A lone tryptophan near the N terminus marked one end of the binding site on EspC, an excreted virulence factor of the type VII (ESX) secretion system of Actinomycetes. From there the site ran along a largely helical surface, met by a three-helix minibinder of 86 residues.

Target sequence: MSGQVVWDSDEVSRASSILEASGENVAAYVLDTPSGVGSNEGRLSERIAKINEVIAMGSFCSLAVAQGLDAASSAFAQADDQAAAEIAAVREYLDSLDSR

Starting binder: SLREEVVEYVTSVRERVKELRELLKELKKDLEDPDDRAVVKLLQSNVKSFVSALEDFLEKNGGGSDNPIIVALSGILEAYKAILND

The two are predicted to dock like this:
């Protein structure tokens, strides 16, 4: 166990889904640009843009980490798939010898 | 290699989390506006959920390993924890 990484793909998928849902939930709070607010329209619009920038960054970070977890899982599965393919090739050869 | 690309990607995301931290600090400088307070609370709740999920995942899936992907993910976790300590 020391130094070995064990990835449970169901745990990765669950964590990734939670982070993705969180990012989408945050993005839902983006504020609409107001119209018709009189002399304060420029100041209010500028404030809303700053708020939306923070929301967008928060959403982006959550979604980006979710994608990073998925990519990490694929990187580990790729290594596992290669090892599985090597074992399967040996088994196939051995089985063909037995059928002679 | 895909593993190297993942490490670079995760490291880049960590830098974006540091940018999020600075944006939140700017917003916190003026909490008199109800919209600013609501956004801060929303993002703090998001960060708490994120930290809980990632800590639980890393504990179960090789936390403490010197695998570069695990180290990179731990770096993101620490960046999010810094937001909570602000």

All structures and outcomes here were computed, and none was confirmed by experiment. Each design was built on, and compared with, the best one so far, called the reference. Substitutions always refer to the binder.

## Design 1: R16F

R16, on the binder's first helix, lay against target F60. Replacing it with phenylalanine was predicted to impair binding. The ring kept F60 and added target M57, so the contacts did not explain the setback.

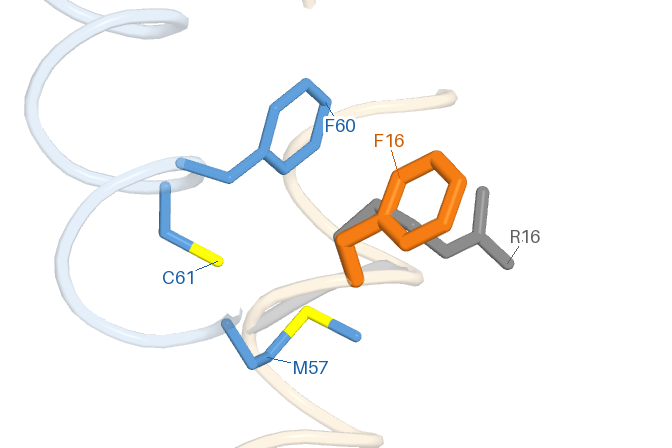
R16F beside target M57, F60 and C61, with the old side chain in gray, the new one in orange and target residues in blue. The close-ups each come from a single predicted structure, whose polar contacts are dashed; the text follows the consensus of the predictions, so the two can differ.

## Design 2: I76L

On the third helix, binder I76 rested on target V65. The leucine version was inferior by the score. It still met V65, as binder Y80 now did too, leaving no obvious cause beyond a possible difference in fit between the isomers.

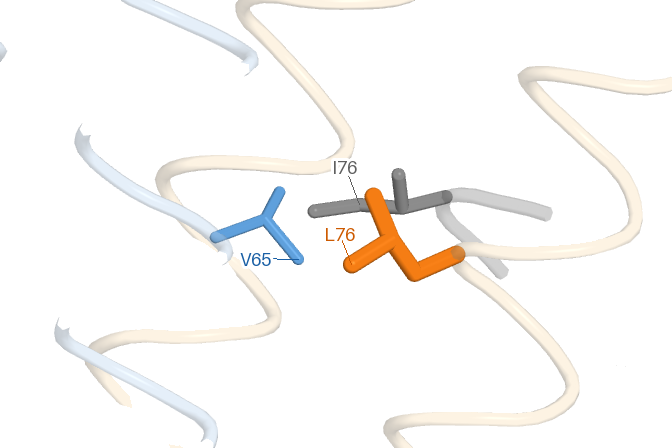
I76L next to target V65.

## Design 3: R3S/L43V/F57D

Binder R3 grazed target A75 and A79, and L43 touched target V26 and V54. Binder F57 sat among target W7, E11, V12, A15 and L69. The modelled interface deteriorated sharply, and the binder could not be placed reliably. A carboxylate in a mostly nonpolar pocket beside E11 was a plausible cause, although the three substitutions were not separated.

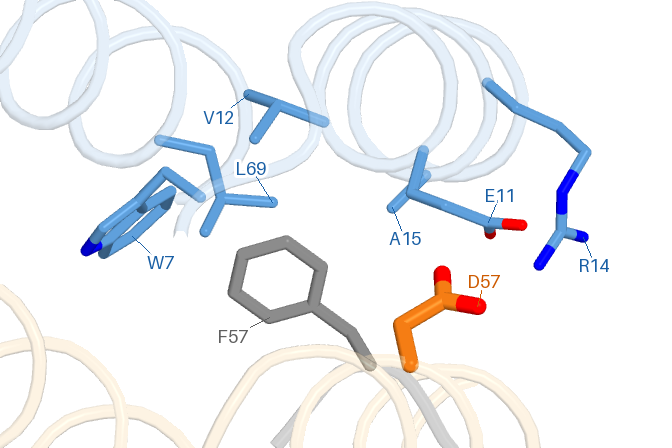
F57D laid onto the reference pose, with target W7, E11, V12, R14, A15 and L69.

## Design 4: L23I

L23 of the first helix contacted target E53 and M57. With isoleucine there, the design was predicted to bind worse. The new side chain met target V54 instead, while binder L24 and L27 lost that residue. Branching nearer the backbone may have disturbed the packing of this row of leucines.

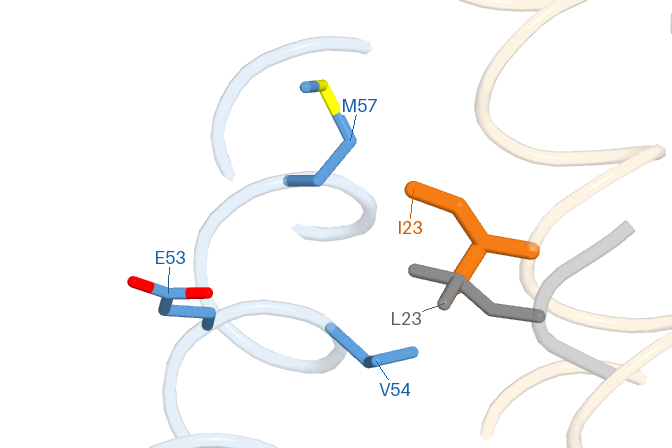
L23I with target E53, V54 and M57.

## Design 5: D36V

Early in the second helix, binder D36 formed a salt bridge with target R47. Valine was predicted to be beneficial, and this design became the reference. V36 gave up the ion pair and settled against target I51. Extending the nonpolar patch beside binder V39 was probably worth more than a charge here.

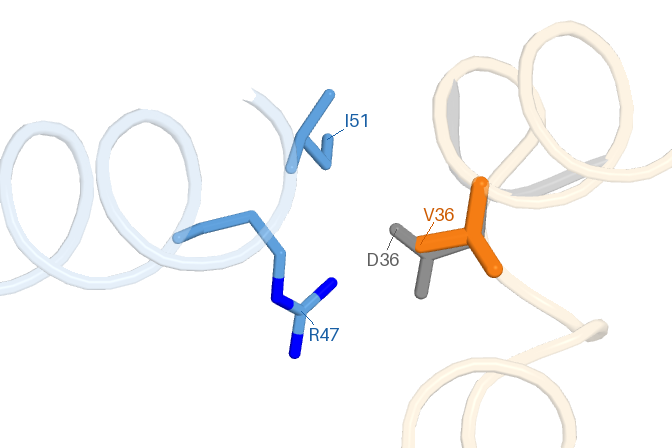
D36V near target R47 and I51.

## Design 6: L20I/L43S/N46Q

Binder L20 covered target M57 and G58, and L43 met target V26 and V54. Binder N46 hydrogen-bonded to target S22 and touched V26. Together the substitutions were predicted to impair binding severely, and no dependable pose emerged. Design 3 had also shortened L43, which suggested a need for nonpolar bulk there, but neither design isolated it.

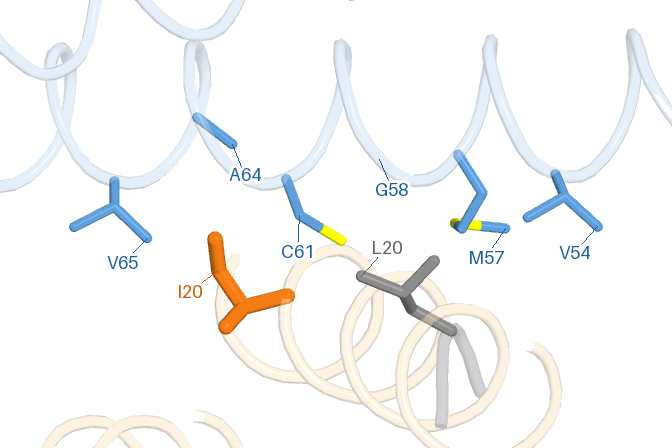
L20I superimposed on the reference pose, with target V54, M57, G58, C61, A64 and V65.

## Design 7: E26D

Binder E26, on the first helix, only brushed target K50. Shortening it to aspartate was predicted to be neutral, and the change was not kept. D26 made a salt bridge with K50, but exposed ion pairs often barely repay the cost of shedding water, which may have applied here.

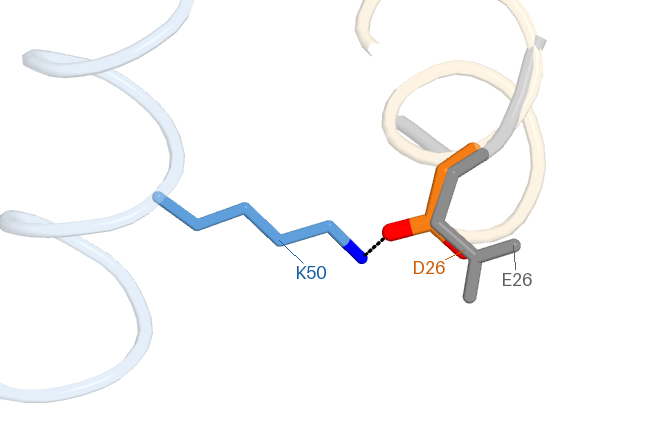
E26D beside target K50.

## Design 8: S65E

In a binder loop, S65 hydrogen-bonded to the backbone of target G3. Glutamate left the score about level, so the reference stood. E65 found no lasting partner, suggesting that the bond between these loops had contributed little.

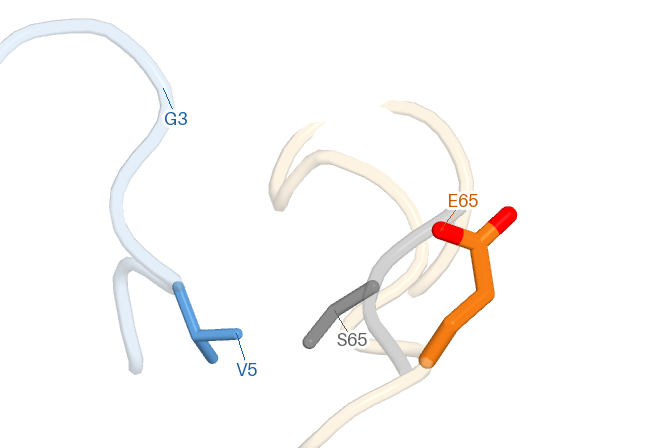
S65E with target G3 and V5.

## Design 9: V6Y

Binder V6, early in the first helix, faced target A71 and A72. Tyrosine was predicted to be deleterious. It reached target G68, A72 and I87 and hydrogen-bonded to the G68 backbone. However, binder L2 lost target S74, and binder N67 lost target F76. The larger ring may have shifted this end of the bundle.

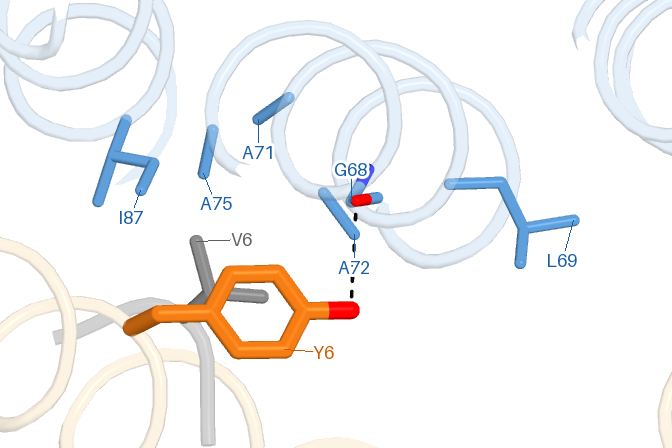
V6Y among target G68, L69, A71, A72, A75 and I87.

## Design 10: N46E/A53V

On the second helix, N46 hydrogen-bonded to target S22 and touched V26, while binder A53 scarcely reached target I18. The modelled interface improved, and both substitutions were carried forward. E46 kept the old partners and added a hydrogen bond to target N25, and V53 nestled against target A15 and I18. Either the polar contact or the fuller packing could have been responsible.

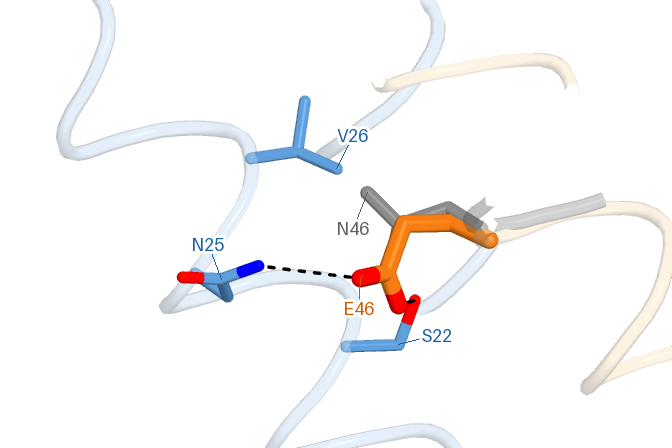
N46E with target S22, N25 and V26.

## Design 11: V6F/V17Y/E26Q

Along the first helix, V6 met target A71 and A72, V17 met target C61, and E26 had a backbone hydrogen bond with target K50. This design was predicted to bind far worse and yielded no trustworthy pose. Two rings replacing compact valines may have crowded the interface, consistent with V6Y, though no single substitution could be blamed.

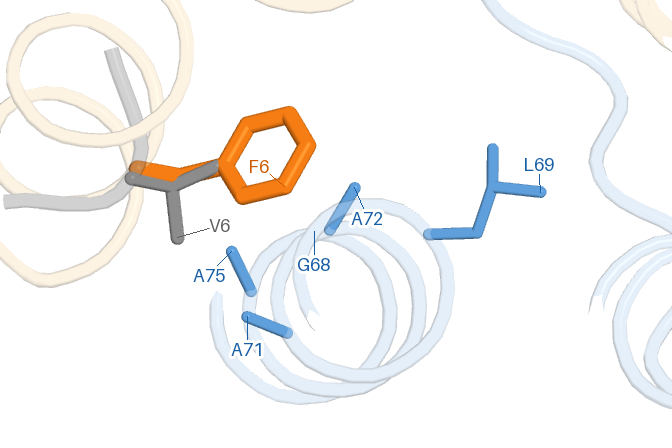
V6F laid onto the reference pose, with target G68, L69, A71, A72 and A75.

## Design 12: V10F/E46N/S49I

Binder V10 and S49 had no consistent contact with the target. E46, here returned to asparagine, had engaged target S22, N25 and V26. The combination was superior by the score and became the reference.

F10 lay over target G68, I49 lightly touched target I18 and S22, and N46 kept S22 and V26. Glycine leaves a hollow on a helix that a ring can fill, so F10 was a plausible contributor, though it was never tested alone. The hydrogen bond to N25 appeared dispensable.

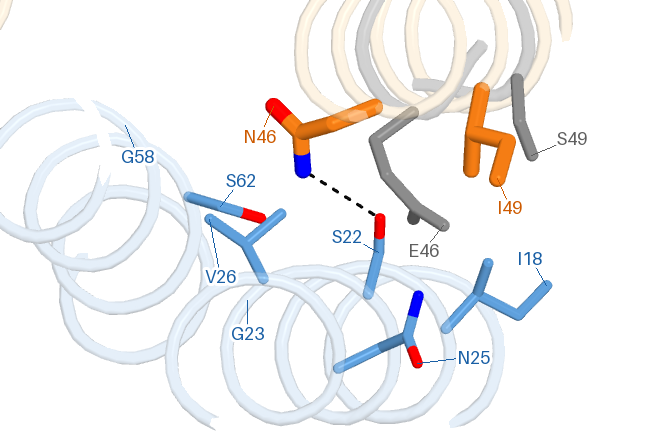
E46N and S49I with target I18, S22, G23, N25, V26, G58 and S62.

## Design 13: V13F

Binder V13, one turn beyond F10, rested on target A64. With phenylalanine in its place, the modelled interface deteriorated. The ring spread across target F60, C61, A64 and V65, but binder V17 lost C61 and binder R16 lost target M57. It seemed to gain its contacts at its neighbours' expense.

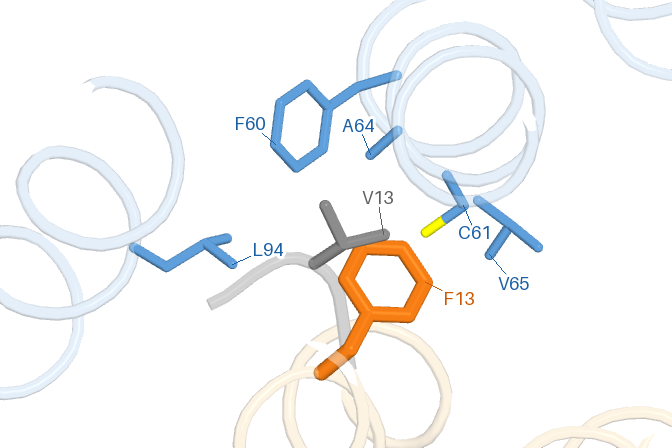
V13F with target F60, C61, A64, V65 and L94.

## Design 14: Y9N/V39L/F57W

Binder Y9 lay on target A64 and G68 and hydrogen-bonded to the A64 backbone. Binder V39 touched target I51 and I55, and F57 filled the pocket by target W7. The set was predicted to impair binding.

N9 had no stable contact, L39 traded I51 for target Y29 and V54, and W57 no longer reached target A15 or L69. Any of these changes could have accounted for the decline.

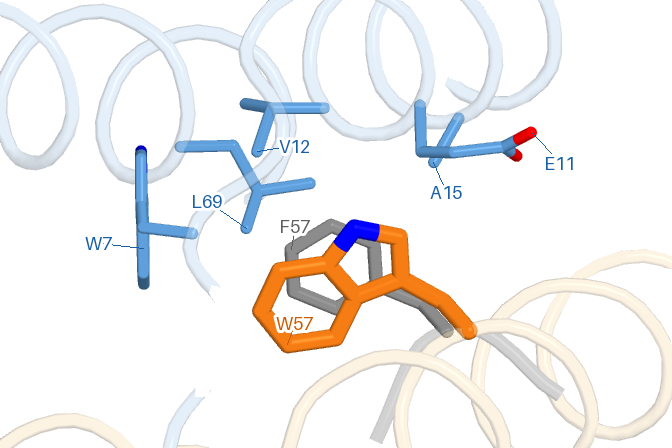
F57W among target W7, E11, V12, A15 and L69.

## Design 15: V17Y/E19S/I49A

Binder V17 contacted target C61, whereas E19 only skimmed target M57, and I49 target I18 and S22. The design was markedly inferior by the score. Y17 touched target C61 and V65 and hydrogen-bonded to the C61 backbone, S19 stayed marginal, and A49 lost contact. Tyrosine at position 17, shared with design 11, was a reasonable suspect but not a proven one.

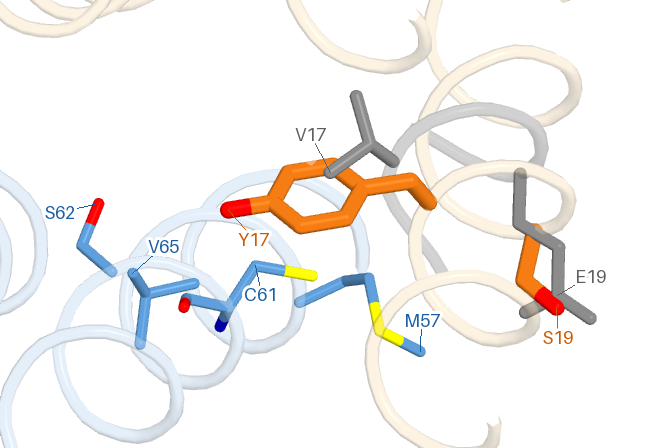
V17Y and E19S with target M57, C61, S62 and V65.

## Design 16: V17I/L20P

Midway along the first helix, V17 faced target C61 and L20 covered target M57 and G58. The pair was predicted to be strongly deleterious. I17 retained C61 and P20 met M57 and C61, while binder V13, R16 and D30 each lost packing against the target. Proline lacks the amide hydrogen that a helix needs and probably distorted this one, although V17I may have contributed.

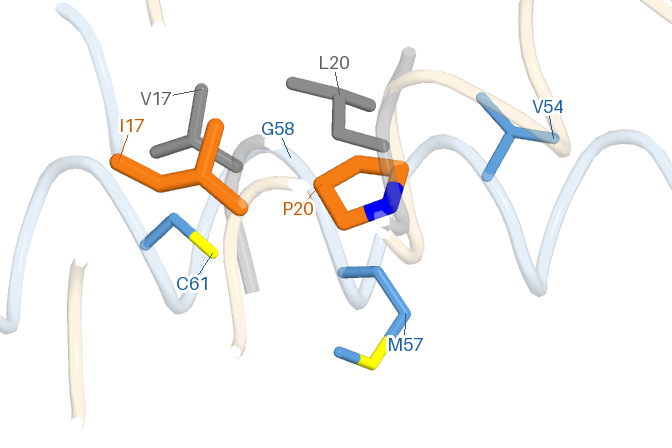
L20P and V17I with target V54, M57, G58 and C61.

## The final design

Design 12 was the best overall. It carried V10F/D36V/S49I/A53V and was predicted to bind far better than the start, with a confidently modelled interface.

Final binder: SLREEVVEYFTSVRERVKELRELLKELKKDLEDPDVRAVVKLLQSNVKIFVSVLEDFLEKNGGGSDNPIIVALSGILEAYKAILND

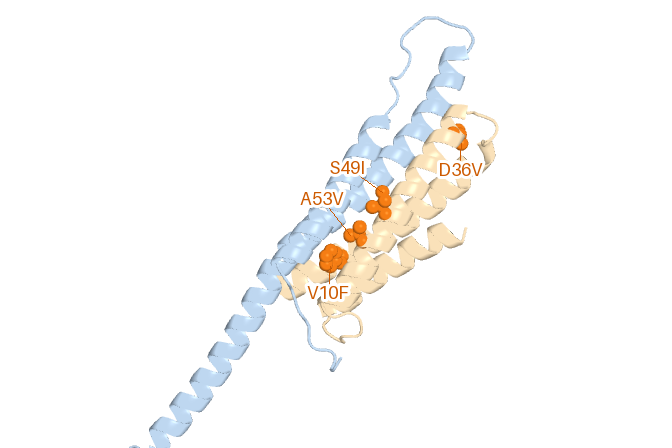
The final complex, with the target in pale blue, the binder in pale orange and side chains that differ from the start as orange spheres.

## What the predictions favored

The predictions favored a long nonpolar face matched to the target's contours. On the binder's first helix, that meant compact valines at 6, 13 and 17 opposite target A71, A72, A64 and C61. It also meant the rings of Y9 and F10 over target G68, and leucines at 20, 23, 24 and 27 along target V54 and M57.

On the second helix, valine was preferred to aspartate at 36, beside target I51. The best design also kept nonpolar V39 and L43, and F57 in the pocket by target W7. It placed V53 and I49 near target I18, though their separate merits remained untested. Position 46 accommodated either asparagine or glutamate as a hydrogen-bond partner for target S22. On the third helix, isoleucine at 76 suited target V65 better than leucine did.

Single substitutions argued against aromatic rings at binder positions 6, 13 and 16, and against isoleucine at 23. Combined ones warned, less directly, against tyrosine at 17, proline at 20, shortening Y9 or L43, and replacing F57. Extra bulk was favored mainly where the old side chain had packed little against the target, and was best avoided where it already fitted closely.